# Mutating a minibinder against an SseB-like protein

The target is a type III secretion system (T3SS) SseB-like protein from Micrococcales.

Target sequence: MTFPSNDLEEMLRDANEDRLDIGTFLRALVRSTAWVPVSQGDNGEGPQIRTVRVESKPYVRVFTSEEQARAVLPEKNYINPVLGTVLRNLPSDWGLVINPNAELGFSVGSQTLRQILTEEGL

Starting binder: MLSFEEVLAAAERALAAFGGRRLRFLFAQRRRDKDGVVKIRIVFYDEDEGRRARLLVRLSPDGRISVRPEDYPEYAPLAEALAEELEEVLRQ

Computed backbone of the complex, before any changes:
Amino acid sequence: MTFPSNDLEEMLRDANEDRLDIGTFLRALVRSTAWVPVSQGDNGEGPQIRTVRVESKPYVRVFTSEEQARAVLPEKNYINPVLGTVLRNLPSDWGLVINPNAELGFSVGSQTLRQILTEEGL
Amino acid sequence: MLSFEEVLAAAERALAAFGGRRLRFLFAQRRRDKDGVVKIRIVFYDEDEGRRARLLVRLSPDGRISVRPEDYPEYAPLAEALAEELEEVLRQ
Repeated sequence: MTFPSNDLEEMLRDANEDRLDIGTFLRALVRSTAWVPVSQGDNGEGPQIRTVRVESKPYVRVFTSEEQARAVLPEKNYINPVLGTVLRNLPSDWGLVINPNAELGFSVGSQTLRQILTEEGL
Repeated sequence: MLSFEEVLAAAERALAAFGGRRLRFLFAQRRRDKDGVVKIRIVFYDEDEGRRARLLVRLSPDGRISVRPEDYPEYAPLAEALAEELEEVLRQ
């Protein structure tokens, strides 16, 4: 497994090593493509975003590459959108977990996430 | 070893128990160092002080847990509360 393997992963590493401002990282993140696990919707509904509970709050899991995603959830389907376009359509109390089982991971609370989306016009 | 999500859940409980609505989770960073120690930096906002602050969680490969404030020592009781939450999770 290669890490970093793309620009987003380089920025994640730089942020975790205090070489990149967190706000700058978050603004780039929401404008990057990411791998988002989905389930098949029922009764003609489209793919459904998967969540993980953290203290009864939903968090969406995302991954910085297909390789990262399949290492954790090998049997799932994924979409590869510009991340902010998915996040802006989620309920406002949802947070974000990035690469939850990798050597480098990141998590954002829902209020911080909404603030970044607003600042970026998303 | 505790997962990132287990640490996040414990942190939310500790922030709520210690500060109620005063302390708000912002974001967290996780990395594994060369010696196998996992470091998780929990960043929160203190509404009363009007500032961000950080706790550093260290998870050793041998199962030892430490939590310390990185910015302001007055959060030492919060760090102790989080450490106790994490130890409880390990015992389960």

Every structure and outcome here is a computed prediction, and none comes from a binding experiment.

## Design 1

The mutation is R to Q at position 30, on the binder's first strand. R30 pairs its backbone with target G105 and hydrogen-bonds to the backbone of target A102.

The rank is essentially unchanged, so the starting binder remains the parent. Q30 makes the same bonds, which suggests they don't need a positive charge.

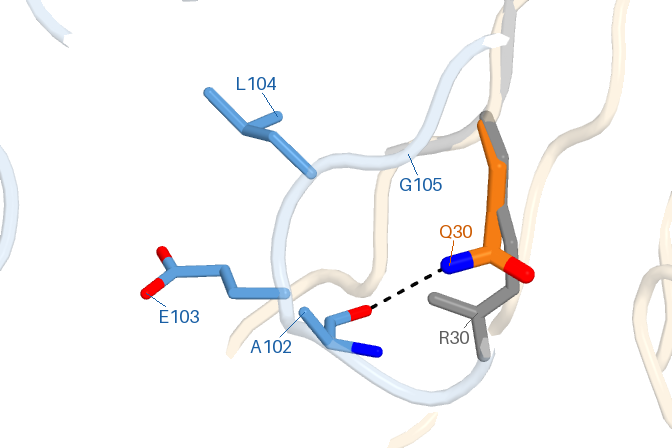
R to Q at position 30 near target A102 and G105, with the old side chain gray, the new one orange and target residues blue. Throughout, dashed lines are the polar contacts of just the one model drawn; the text counts only contacts that most of the models share.

## Design 2

This design combines F to Y at position 27 with I to V at position 40. F27 rests against target I22 and F106, while I40, on the second strand, has no lasting target contact.

It ranks higher and becomes the parent. Y27 keeps the same hydrophobic partners, and V40 stays off the interface. The first helix gains contacts, with F4 reaching target V97 and P100, and A9 reaching target V54. A subtle reseating may help, but neither mutation can be credited alone.

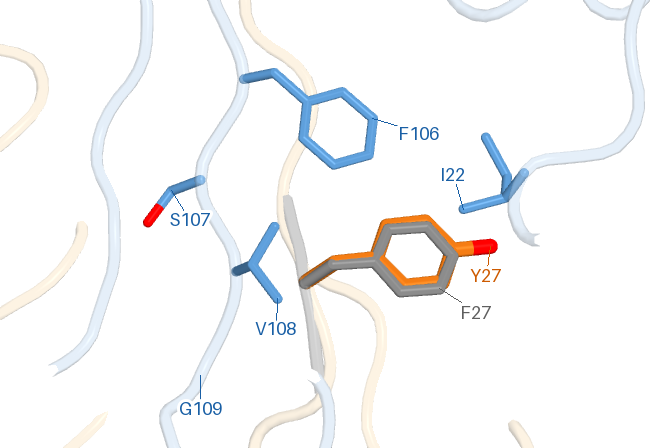
F to Y at position 27, with target I22 and F106.

## Design 3

Next come F to Y at position 4 and A to Q at position 28. F4, on the first helix, nestles among target V97, P100 and G105 to S107. A28 pairs its backbone with target S107.

The design ranks far lower. Both new side chains hydrogen-bond to target S107, and Y4 also bonds to the target backbone but loses P100. Burying polar groups costs them their water, and these bonds may not repay that. Crowding is another possibility.

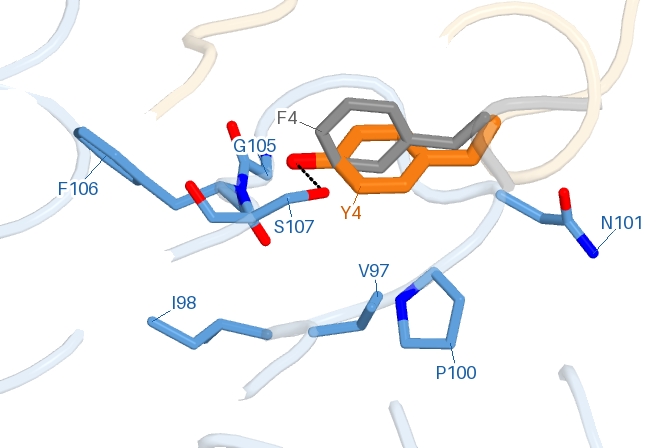
F to Y at position 4, among target V97, P100, F106 and S107.

## Design 4

The mutations are A to P at position 9 and L to I at position 26. A9 touches target V54, and the backbone of L26 bonds to target G109 and T112.

This pair ranks much lower than the parent. P9 still touches V54, while I26 trades the T112 bond for packing. Proline lacks the amide hydrogen that a helix needs, so it is the likelier culprit, especially as binder F4 also loses target P100.

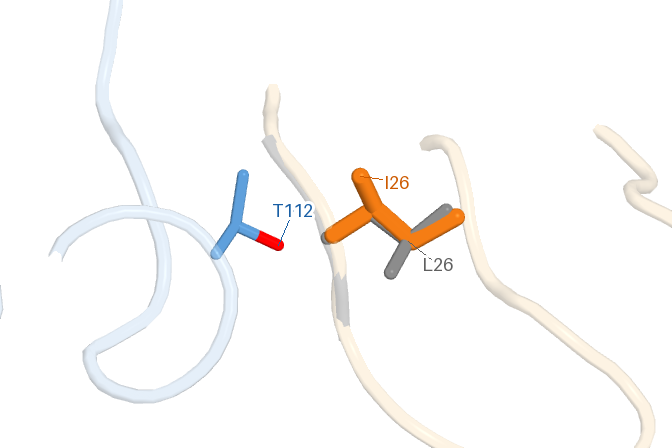
L to I at position 26, beside target T112.

## Design 5

Here we have L to W at position 8 and L to D at position 26. L8 lies against target S107, and L26 makes backbone bonds to target G109 and T112.

The result ranks lower. D26 bonds to both of those partners, and W8 spreads onto target V54, Y59 and V97. However, binder F4 and A9 lose contacts, so the large ring may be nudging the helix out of place.

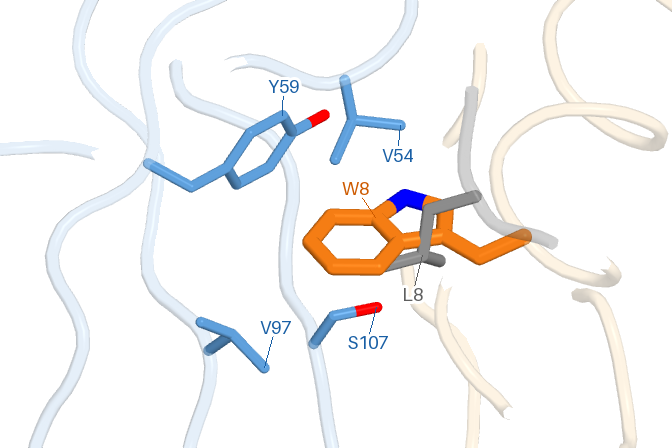
L to W at position 8, with target V54, Y59, V97 and S107.

## Design 6

This design has R to Y at position 31 and R to H at position 32. R31 touches target L104, while R32 packs and pairs its backbone with target E103.

It ranks level with the parent and is not kept. Y31 only grazes the target, and H32 meets E103 without the backbone bond. This end of the strand seems fairly forgiving.

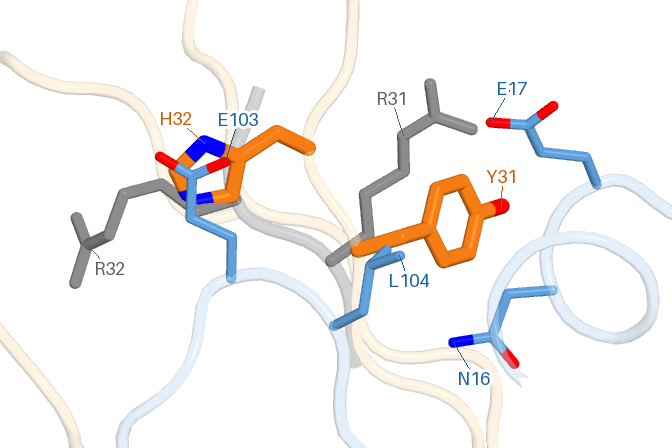
R to Y at position 31 and R to H at position 32, near target E103 and L104.

## Design 7

The mutations are E to V at position 5 and Q to R at position 29. E5 only brushes the target. Q29 touches target F106 and hydrogen-bonds to target N16 and the backbone of A15.

The rank hardly moves, and the parent stays. V5 remains marginal, while R29 loses N16 but forms a salt bridge with target D18. One polar interaction may simply be replacing another.

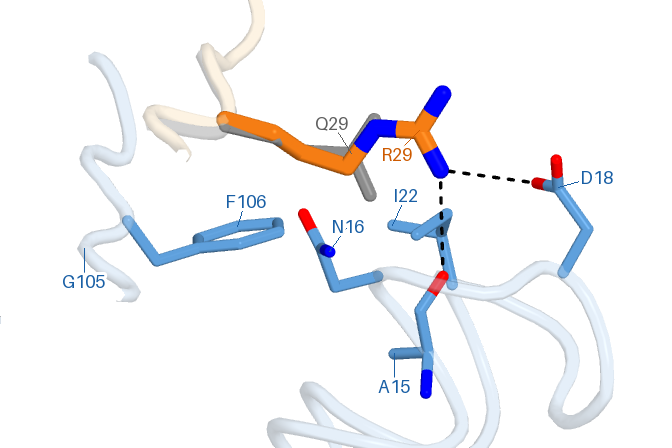
Q to R at position 29, with target A15, N16, D18 and F106.

## Design 8

Now take E to D at position 12 and R to D at position 24. E12 touches target E55 and hydrogen-bonds to target Y59, and R24 bonds to target Q111.

Their combination ranks about the same, so neither is carried forward. D12 switches to a salt bridge with target K57, and D24 lets go of the target. Either the effects cancel or these polar contacts contribute little.

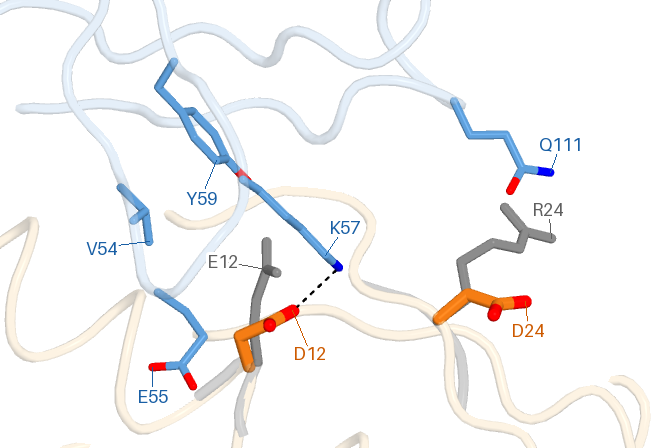
E to D at position 12 and R to D at position 24, with target E55, K57, Y59 and Q111.

## Design 9

This design pairs Y to S at position 27 with R to M at position 31. Y27 covers target I22 and F106, and R31 touches target L104.

It ranks lower. S27 is too short to do more than skim the surface, while M31 shifts to target N16. Uncovering the hydrophobic patch is the probable cost, though binder R32 also loses its backbone bond to target E103.

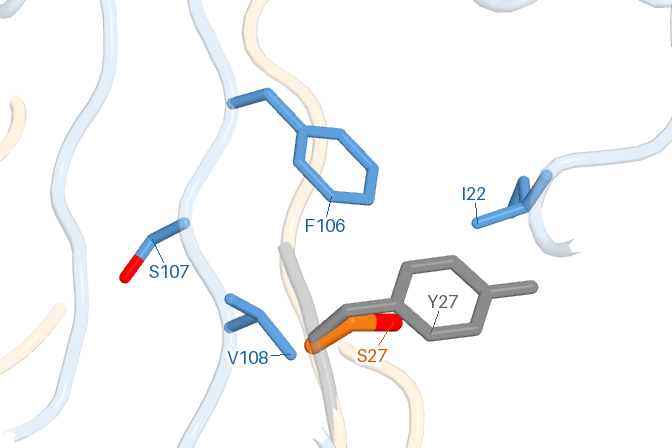
Y to S at position 27, with target I22, F106 and V108.

## Design 10

The mutations are L to Y at position 8 and L to N at position 26. L8 contacts target S107, and L26 bonds to target G109 and T112.

Together they rank far lower. N26 still bonds to both, while Y8 adds target Y59 and V97, and binder F4 loses target P100. As with tryptophan, a ring at position 8 may be too bulky.

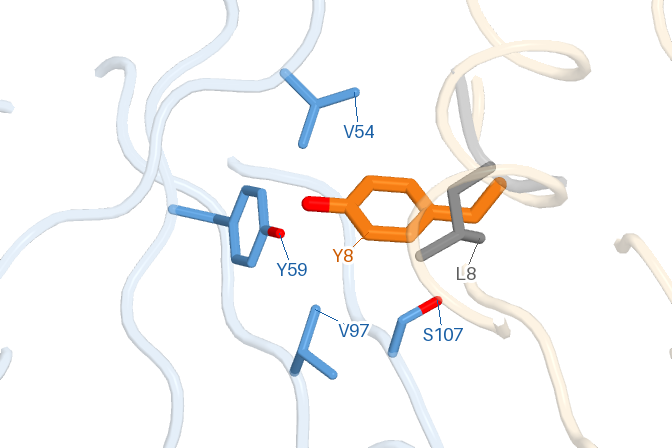
L to Y at position 8, with target Y59, V97 and S107.

## Design 11

Both mutations are on the first helix: E to K at position 5 and E to W at position 12. E5 makes only fleeting contacts, whereas E12 touches target E55 and bonds to Y59.

The design ranks much lower. K5 meets target V54, and W12 lies across target V54, E55, K57 and Y59 without the hydrogen bond. Binder F4 and A9 lose packing, again suggesting a displaced helix. Removing the negative charges could also matter.

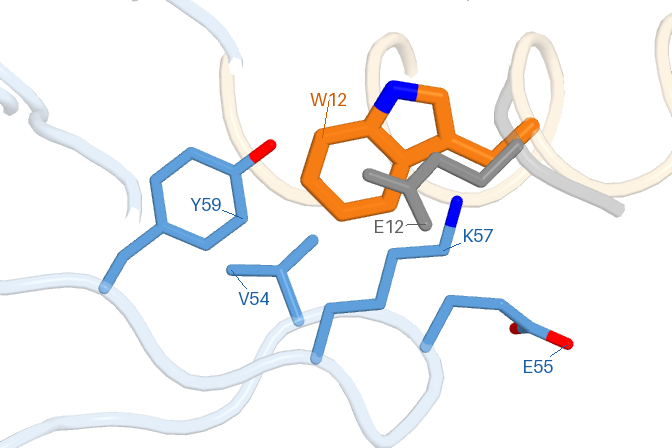
E to W at position 12, with target V54, E55, K57 and Y59.

## Design 12

Here E to V at position 5 comes with L to Y at position 8. E5 sits at the fringe of the interface, and L8 rests on target S107.

This ranks far below the parent, even though both new residues contact target Y59 and V97. Valine at position 5 was tolerated in design 7, so suspicion falls on the tyrosine.

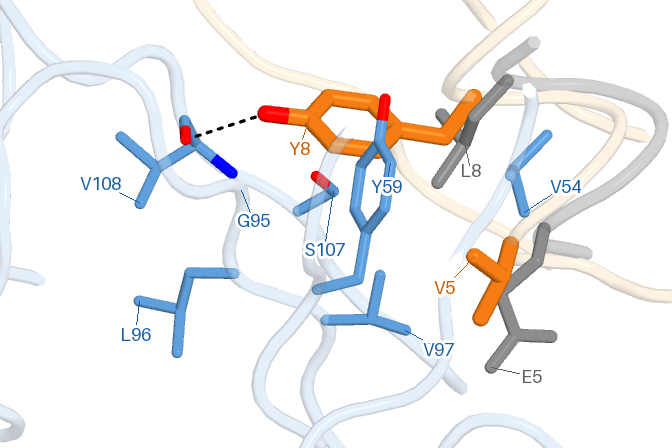
E to V at position 5 and L to Y at position 8, near target Y59, V97 and S107.

## Design 13

The only mutation is L to K at position 26. L26 binds target G109 and T112 through its backbone.

It ranks no differently, and the parent is retained. K26 preserves both bonds, so the side chain here appears to matter little.

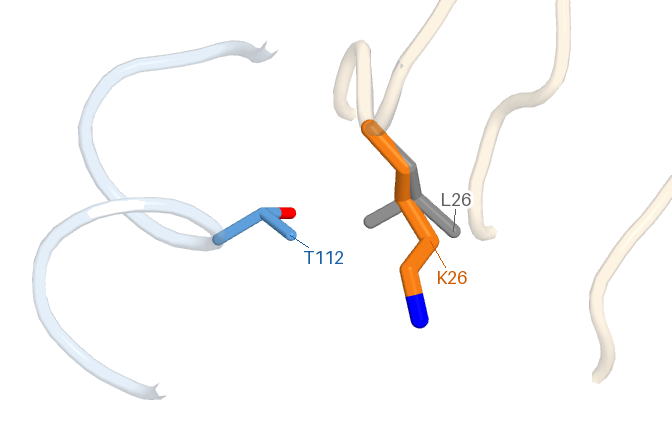
L to K at position 26, next to target T112.

## Design 14

This design combines L to E at position 26 with Q to F at position 29. L26 bonds to target G109 and T112. Q29 bonds to target A15 and N16 and touches F106.

It ranks higher, making it the new parent. E26 keeps only the G109 bond, while F29 settles among target L12, A15, N16, I22 and F106. Filling this largely hydrophobic pocket probably outweighs the lost hydrogen bonds, although the mutations were not tested separately.

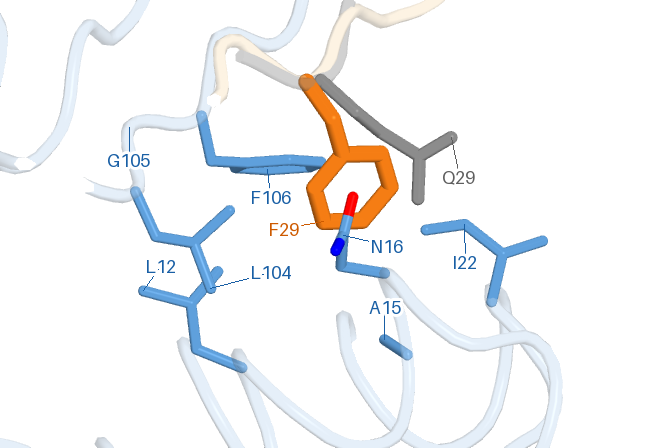
Q to F at position 29, among target L12, A15, N16, I22 and F106.

## Design 15

The mutations are E to D at position 26 and R to E at position 54. E26 pairs with target G109, and R54, on the third strand, just grazes target D18.

The rank holds steady, so the parent stays. D26 adds a bond to target T112, and E54 has no stable contact. Binder R41 forms a salt bridge with target D18, but these peripheral changes seem to amount to little.

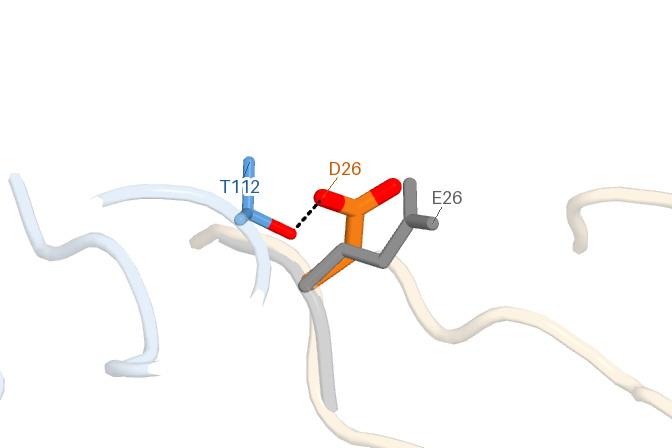
E to D at position 26, beside target T112.

## Design 16

Next is R to L at position 30. R30 bonds to the backbones of target A102 and G105.

This ranks on a par with the parent and is set aside. L30 loses A102, keeps the G105 pairing and makes a backbone bond to target N16. With arginine, glutamine and leucine all tolerated, the backbone probably does the main work.

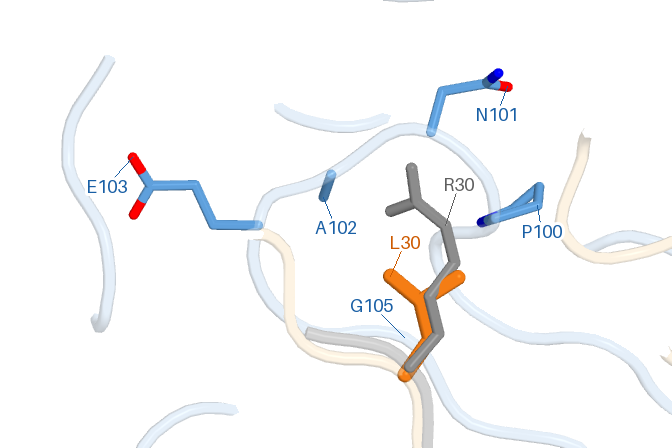
R to L at position 30, near target A102 and G105.

## Design 17

This design has R to H at position 24 and Y to E at position 27. R24 leans on target Q111, and Y27 covers target I22, F106 and V108.

The pair ranks lower. H24 scarcely reaches Q111, while E27 keeps all of tyrosine's neighbours. A carboxylate is a poor match for such nonpolar side chains, which likely explains the drop.

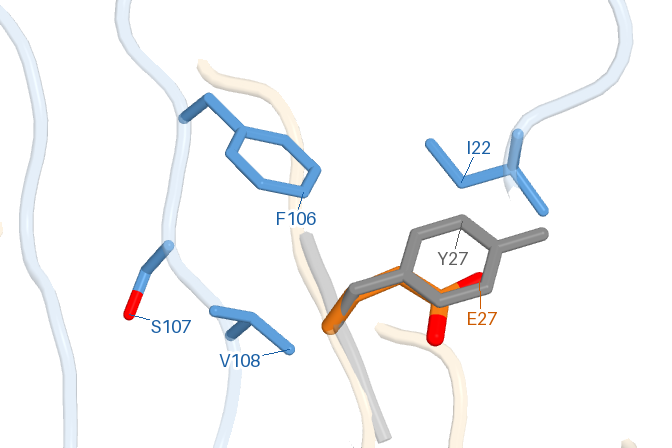
Y to E at position 27, with target I22, F106 and V108.

## Design 18

The mutation is L to R at position 15, on the first helix. L15 has no consistent contact with the target.

It ranks higher and takes over as the parent. R15 lies near target K57, a like charge that would normally repel it. Binder E12 trades its bond to target Y59 for contact with K57, F25 gains target Y59, and R24 bonds to target T112. The benefit may be indirect, as the contacts don't clearly explain it.

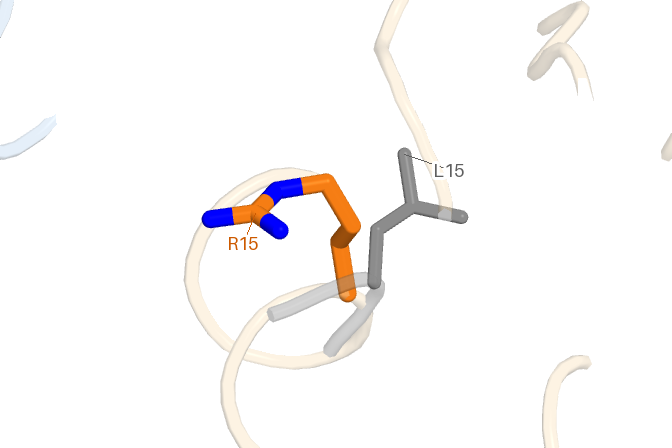
L to R at position 15, with no target residue close enough to be drawn.

## Design 19

The mutations are L to F at position 8 and R to D at position 31. L8 touches target S107, and R31 brushes target N16, E103 and L104.

The design ranks lower. D31 bonds to target N16 and touches L104. F8 leaves target S107 for V54 and Y59, while binder A9 loses V54 and F25 loses Y59. The ring may be crowding out its neighbours.

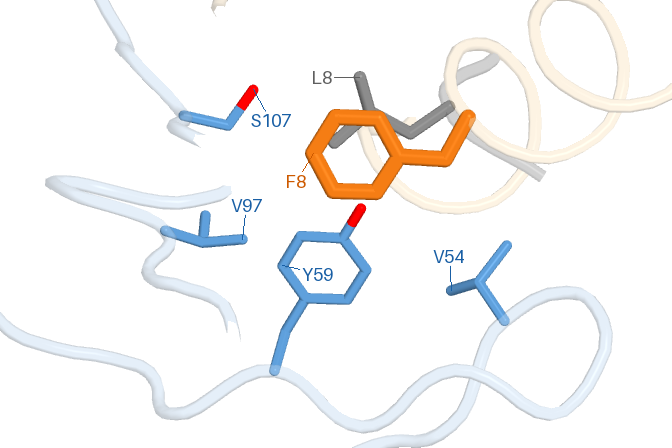
L to F at position 8, with target V54, Y59, V97 and S107.

## The best design

Design 18 is the best overall, ranking far higher than the start with a confidently predicted interface. It carries R15, E26, Y27, F29 and V40.

Final sequence: MLSFEEVLAAAERARAAFGGRRLRFEYAFRRRDKDGVVKVRIVFYDEDEGRRARLLVRLSPDGRISVRPEDYPEYAPLAEALAEELEEVLRQ

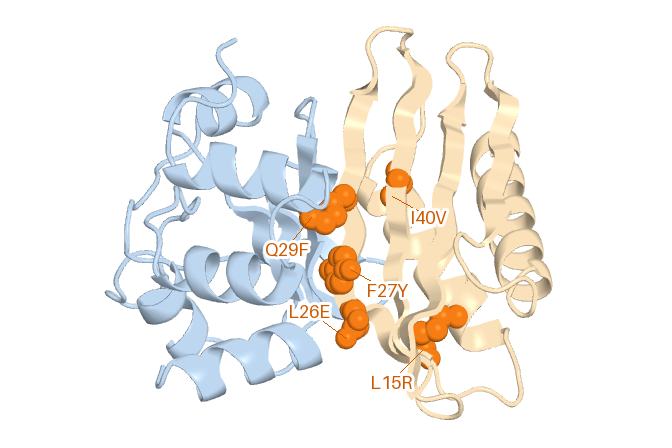
The final complex, with the target pale blue, the binder pale orange and the side chains that differ from the start as orange spheres.

## What this target wants

The predictions favor a binder strand whose backbone at positions 26, 28, 30 and 32 pairs with target G109, S107, G105 and E103. The side chains at 26 and 30 can vary. Positions 27 and 29 appear to want aromatic rings, covering the hydrophobic surface around target I22 and F106.

On the helix, the predictions favor keeping F4 against target V97 and P100, a moderately sized leucine at 8, and alanine at 9 beside target V54. Arginine is preferred to leucine at 15, for unclear reasons. Binder R13 and R41 make salt bridges with target E55 and D18, though neither was mutated.

The things to avoid are aromatics at 8, tryptophan at 12, proline at 9, serine or glutamate at 27, and tyrosine at 4 with glutamine at 28. All of these were tested in paired mutations, so the blame is inferred. The warning for position 8 is the strongest, since every design with a ring there ranks lower despite touching more of the target at that position.